Side-chain substitutions in a minibinder against a Halobacillus flavodoxin domain protein

A loop tyrosine is the only aromatic residue at this site on the target, a flavodoxin domain-containing protein from Halobacillus. Asparagine and glutamine share its loop, while a nearby helix presents leucine, methionine and isoleucine.

Target sequence: MKSLIVYTSKHGSTKKAVQLLVDRLEGEVAAVKVEDAWGIDLHSYDRVILGGPIYNGQISMELSSYAVCHLHTLMERQVGLFILAAAEDVFTLERELEEAFPDPLYAYASAKEAFGYELQLDQLSALEKMILEANGISRNASKLSVSGIEHFAETLNKKMKICW

Starting 77-residue minibinder: PLENVAEMSLEEFSELLEEYRDDPEAFAEVIVELLKVAFGEEREEEFNDEFLQEVVDFRKQYSFEVVASTFWKIIRR

Here is the predicted structure of the unmutated complex.
Amino acid sequence: MKSLIVYTSKHGSTKKAVQLLVDRLEGEVAAVKVEDAWGIDLHSYDRVILGGPIYNGQISMELSSYAVCHLHTLMERQVGLFILAAAEDVFTLERELEEAFPDPLYAYASAKEAFGYELQLDQLSALEKMILEANGISRNASKLSVSGIEHFAETLNKKMKICW
Amino acid sequence: PLENVAEMSLEEFSELLEEYRDDPEAFAEVIVELLKVAFGEEREEEFNDEFLQEVVDFRKQYSFEVVASTFWKIIRR
């Protein structure tokens, strides 16, 4: 089993979630940022996982463009989709996950999860701090869902029938 | 029009920026001007060239609607 994780990250929080996921996936796993993924041949991977942080209900346009451009190739293998999001409402999280990815890919993916989020204020730019202040966030947070990451990995590792 | 930016609705704020929808640099310059009006001289040093480039990059990565609503929230507090 050979897996590729394609992710977006402005800070270490997405990398931390990705590392937790890598540690729990069976087989050989590579993780790359989306800007470095465009030249990678997806045909050599059995599983592809896409994810990143949500800003005001939207994932990075580069990640969503990557998913659109590779849609048919992605749908020939096992797919997992994740987001890093602060919403706690299940319906909001499901909507944000669904809207982050092309509809056919979302329906096809065998694992879909919101991993929570983590903030380290000392790693943020002036703009990022200003955005957080506007949302009432003034301190570090560690709200990554380790159990959600474990469930996501377990779902992928079970080799479930995904061509349905 | 700029003196009351913190009291604008999201629709009014977005309409003000619509002219710059497809020009991230012009969009960012207008955003920085609006921030200076809203926050005054005490925070003007934060709105330097590095900050301007961050706004440009943000607009390039996310839709007009997401970025406009983000700054609207920042300004109205």

All structures and outcomes here came from computation, with no affinity measured. Each round modified the baseline, meaning the best design so far. Substituted residues always belong to the binder.

The first round tried Tyr62Phe/Ser63Leu in the loop between binder helices 3 and 4. Tyr62 lay against target Tyr55, Gln58, Ile59 and Ser60, and Ser63 hydrogen-bonded to Gln58. Predicted binding was unchanged, so the baseline stayed. Phe62 kept the same partners, suggesting that the hydroxyl was dispensable. Leu63 retained a backbone hydrogen bond but traded the side-chain one for packing against target Gln58 and Met61.

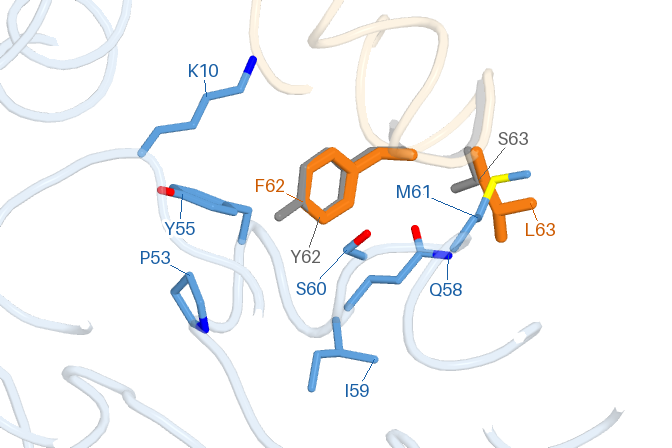
Tyr62Phe/Ser63Leu, with old side chains in gray, new ones in orange and target residues, including Tyr55 and Gln58, in blue. The close-ups each come from a single predicted structure, whose polar contacts are dashed; the description keeps to bonds found in a majority of the models.

Next, Phe71Val shortened a helix 4 residue that rested on target Leu127. This was predicted to be neutral and was not kept. Valine made no lasting target contact, and binder Ser63 lost its backbone bond to target Gln58, apparently at little cost.

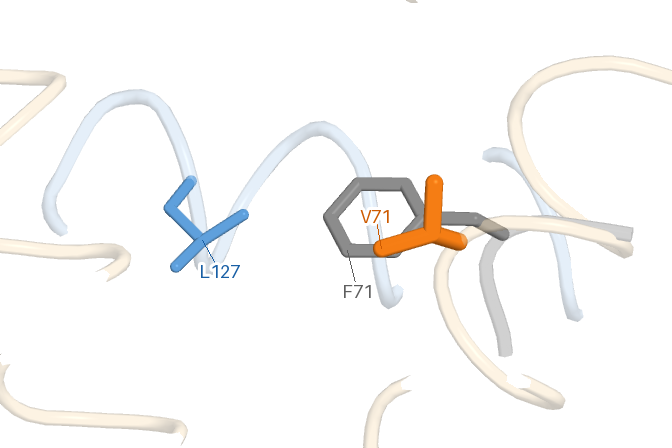
Phe71Val beside target Leu127.

Round three combined Glu54Gln/Arg77Gln. Glu54, in helix 3, hydrogen-bonded to target Ser125 and the Leu127 backbone, while the terminal Arg77 had no steady partner. Predicted affinity was higher, and the pair entered the baseline. Gln54 kept the backbone bond and packed against both residues, and Gln77 reached target Ala134. Either the removal of charge or the added contact could have helped, as neither substitution was tested alone.

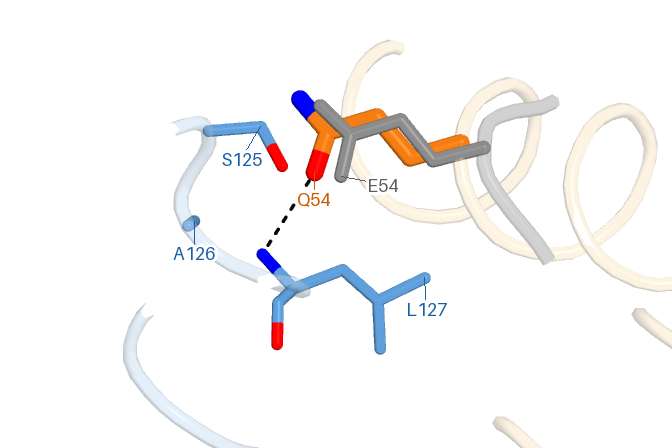
Glu54Gln beside target Ser125, Ala126 and Leu127.

Tyr62Val/Gln77Leu then replaced the ring lying along the target loop and the terminal residue touching target Ala134. Predicted binding was greatly reduced. Val62 only grazed target Gln58 and Met61, Leu77 met target Glu133 and Ala134, and some contacts elsewhere disappeared. A short, branched side chain probably could not cover the loop as the ring had, though Leu77 may have contributed.

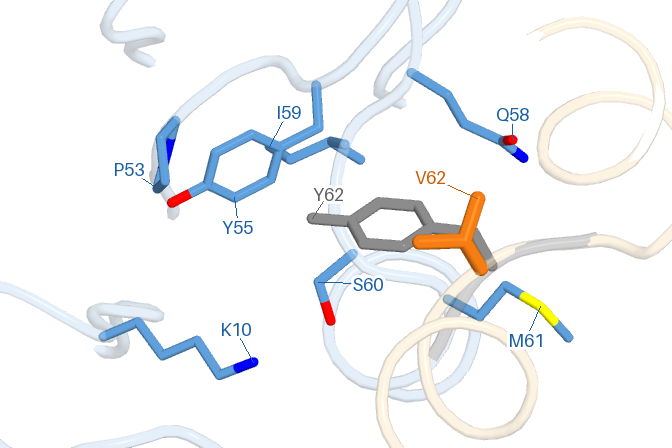
Tyr62Val with target Tyr55, Gln58 and Met61.

In round five, Phe58Tyr/Gln61Trp altered helix 3, where Phe58 contacted target Leu127 and Ile131, and Gln61 shared a backbone hydrogen bond with target Met61. The model made this design less likely to bind. Those contacts survived and Trp61 reached target Lys10, but binder Leu35 left target Met130 and binder Ser69 lost its bond to target Asn56. Either the hydroxyl or the bulky indole may have shifted the fit.

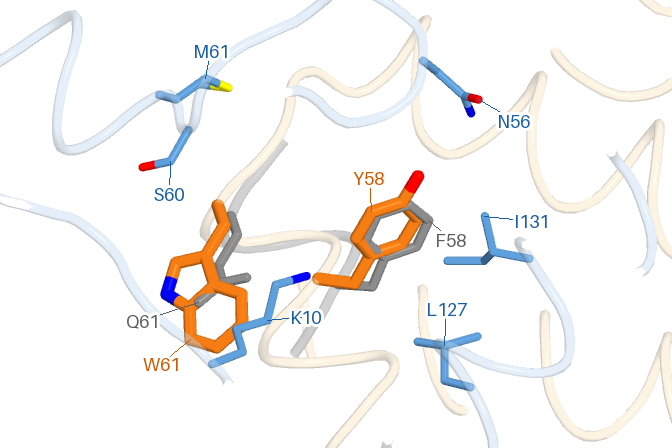
Phe58Tyr/Gln61Trp with target Lys10, Met61, Leu127 and Ile131.

Gln61Met changed only the residue paired with the target Met61 backbone. Predicted affinity stayed about level, and glutamine was retained. The new methionine leaned on target Lys10 and preserved the backbone bond, which presumably needed no particular side chain.

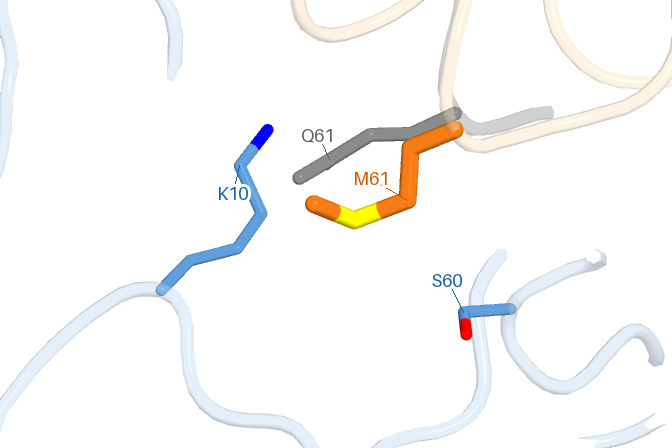
Gln61Met near target Lys10 and Ser60.

Round seven introduced Ile74Trp in helix 4, where isoleucine nestled among target Met130, Ile131 and Ala134. It was predicted to be strongly deleterious. The binder could no longer be placed reliably, so there were no new contacts to interpret. The indole was plausibly too large for this space between helices.

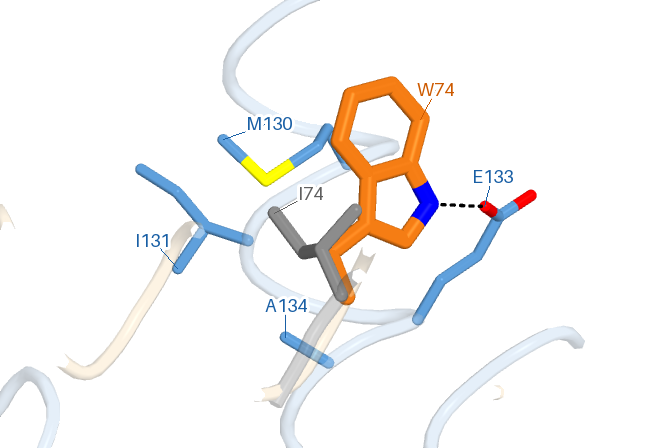
Ile74Trp with target Met130, Ile131 and Ala134.

Val66Asn followed, at a helix 4 position that touched target Asn56 and Gln58 and bonded to Asn56 through its backbone. Predicted binding improved, and Asn66 was carried forward. It hydrogen-bonded to Gln58 and to the backbone of target Tyr55 and Asn56. An amide likely suited this loop because it could pair with polar groups that valine's side chain could only cover.

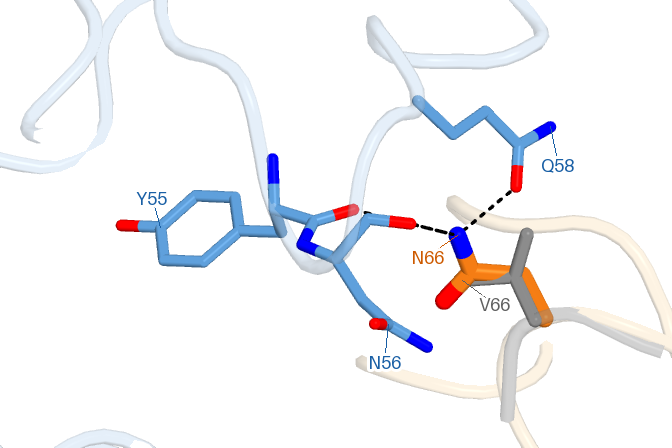
Val66Asn beside target Tyr55, Asn56 and Gln58.

Round nine made Phe51Trp/Lys60Phe in helix 3. Phe51 sat on target Ala126, Leu127 and Met130, whereas Lys60 merely brushed target Met61. Predicted affinity was lower. Trp51 lost the Ala126 contact and Phe60 remained peripheral. A poorer fit of the larger ring seemed likely, although the two effects were not separated.

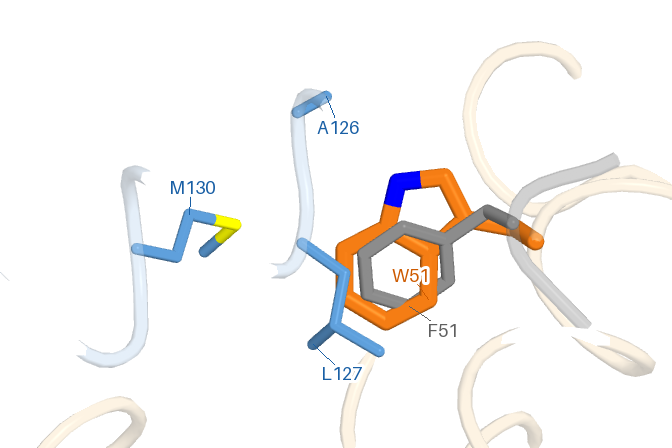
Phe51Trp with target Ala126, Leu127 and Met130.

Lys73His exchanged a helix 4 lysine that, in this baseline, hydrogen-bonded to target Asn56. The substitution was predicted to be neutral, and lysine stayed. Histidine instead contacted target Ala134 and bonded to its backbone, perhaps replacing one interaction with another of similar worth.

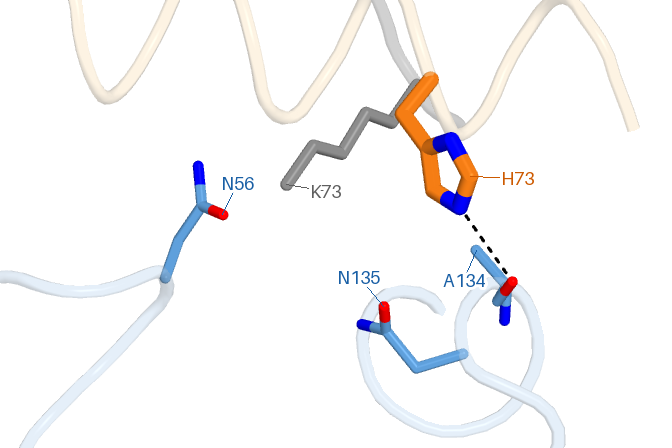
Lys73His with target Asn56, Ala134 and Asn135.

Round eleven tested Tyr62Gln, replacing the ring that spanned target Tyr55 and Gln58 through Ser60. By the model, the variant was far less likely to bind. Glutamine only skimmed those residues. Taken with the phenylalanine and valine variants, this pointed to a need for a broad aromatic face.

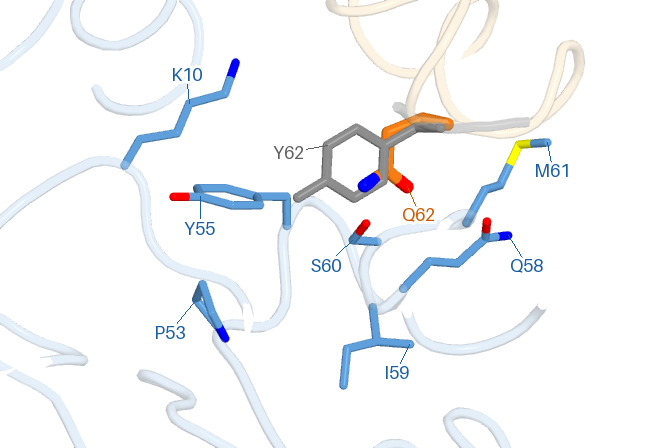
Tyr62Gln with target Tyr55, Gln58, Ile59 and Ser60.

Asn66Ala/Phe71Ala trimmed both the amide bonded to the target loop and the ring on target Leu127. Predicted affinity was much lower. Ala66 had a backbone bond to target Asn56 and still touched Gln58, while Ala71 had no stable target contact. Since valine had been tolerated at 71, the missing amide was the likelier cause, though this pair could not establish that.

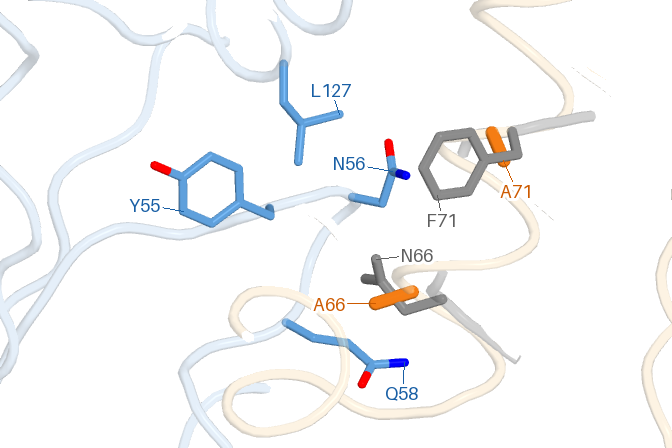
Asn66Ala/Phe71Ala with target Tyr55, Asn56, Gln58 and Leu127.

In round thirteen, Thr70Ala shrank a helix 4 residue that hydrogen-bonded to target Asn56 and touched Ile131. It was predicted to be beneficial and joined the baseline. Ala70 settled against Asn56, and binder Lys73 gained a bond to target Asn135. Binder Asn66 added a backbone bond to Asn56 while losing its bonds to target Tyr55 and Gln58. These exchanges did not clearly explain the gain, but alanine's small size and preference for helices may have helped.

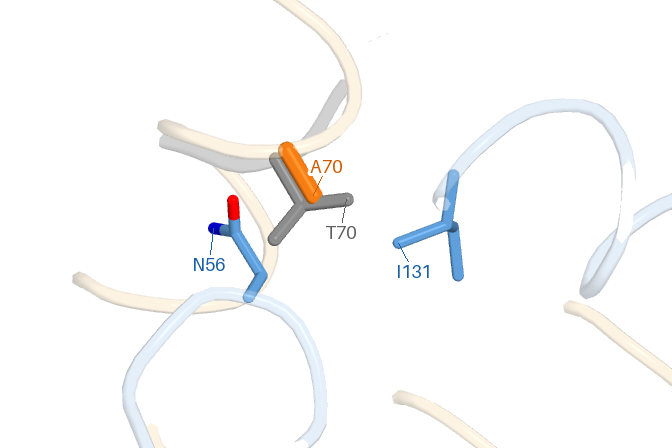
Thr70Ala with target Asn56 and Ile131.

Phe47Leu/Tyr62Gln replaced two rings in binder loops, the first resting on target Met130 and the second on the target's Tyr55 loop. Predicted binding was reduced. Both new side chains made only glancing contact, and binder Ser63 lost its bonds to target Gln58. Because Tyr62Gln alone had been costly on the previous baseline, the effect of Leu47 remained uncertain.

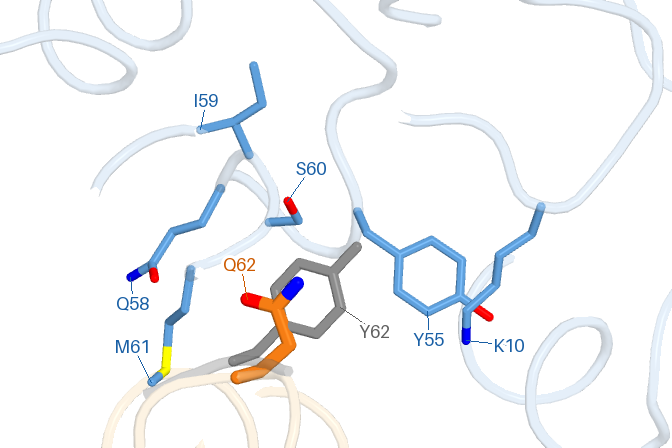
Tyr62Gln with target Gln58, Ile59, Ser60 and Met61.

Round fifteen applied Asn66Ala alone, where asparagine now bonded to the target Asn56 backbone and lay against Gln58. Predicted binding fell sharply. Alanine kept the Gln58 contact and the bond made by its own backbone, but the bond to the target's backbone vanished, as did binder Ser63's backbone bond to Gln58. The amide probably held this stretch of the binder in register with the loop.

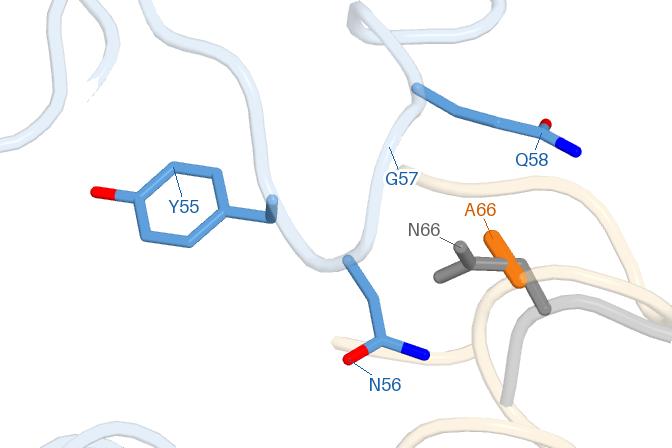
Asn66Ala with target Tyr55, Asn56, Gly57 and Gln58.

Gln54Trp put an indole where glutamine touched target Ser125 and bonded to the Leu127 backbone. Predicted affinity was far lower, and no trustworthy bound arrangement emerged. Glutamate and glutamine can both accept a hydrogen bond from an exposed backbone NH at the start of a helix, so tryptophan may have removed that pairing while adding too much bulk.

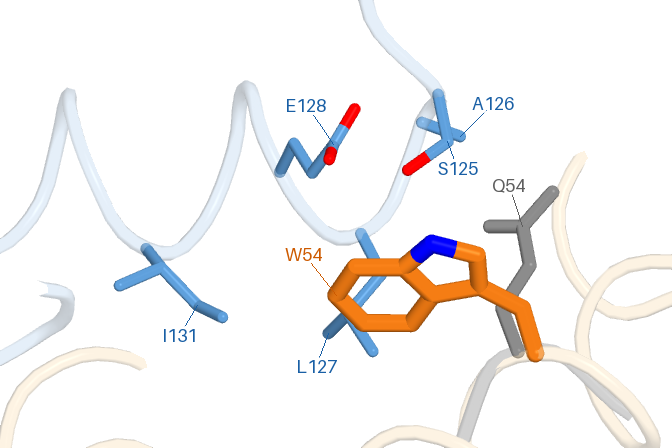
Gln54Trp laid onto the earlier design's pose, with target Ser125, Ala126, Leu127 and Glu128.

Phe51Ile exchanged the ring covering target Ala126, Leu127 and Met130 for a branched aliphatic group. It was predicted to be deleterious. Isoleucine reached only Ala126, suggesting that hydrophobicity was insufficient without the shape to span the patch.

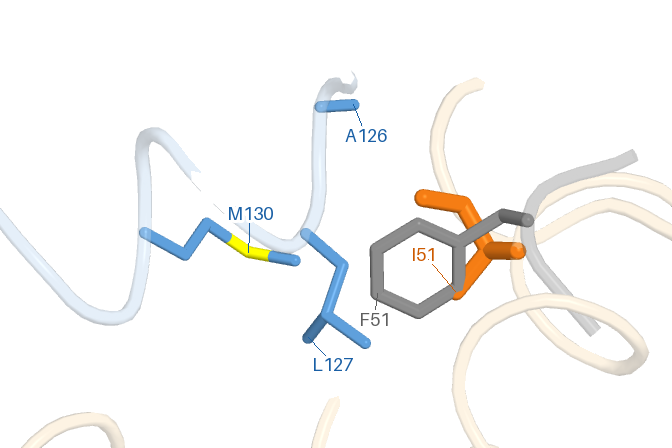
Phe51Ile with target Ala126, Leu127 and Met130.

The best design overall carried Glu54Gln/Val66Asn/Thr70Ala/Arg77Gln. Its interface was confidently modelled, and its predicted binding was much improved over the start.

Final sequence: PLENVAEMSLEEFSELLEEYRDDPEAFAEVIVELLKVAFGEEREEEFNDEFLQQVVDFRKQYSFENVASAFWKIIRQ

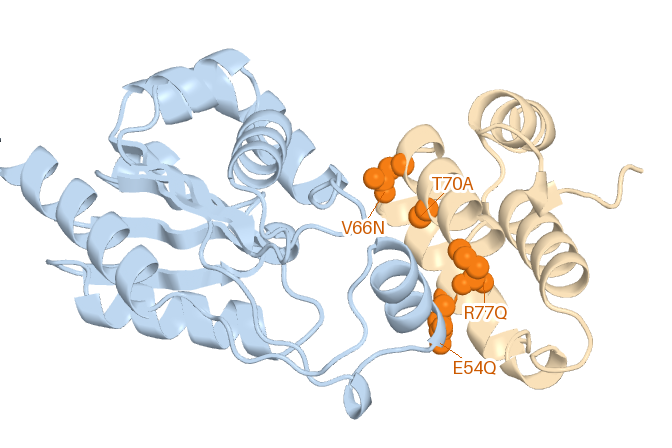
The final complex, with the target in pale blue, the binder in pale orange and side chains that differ from the start as orange spheres.

Along the target's Tyr55 loop, the predictions favored an aromatic ring at binder position 62, a hydrogen-bonding asparagine at 66 and a small alanine at 70. Against the target helix bearing Leu127, Met130 and Ile131, they favored closely fitted hydrophobic residues, Phe51 and Ile74, accompanied by Phe47 and Phe58, which were never varied alone. Glutamine at 54, bonded to the start of that helix, was favored together with glutamine at 77.

Binder positions 61, 63, 71 and 73 each tolerated at least one replacement. The predictions argued against removing the ring at 62 or the amide at 66, against isoleucine at 51, and against tryptophan at 54, 74 and possibly 51.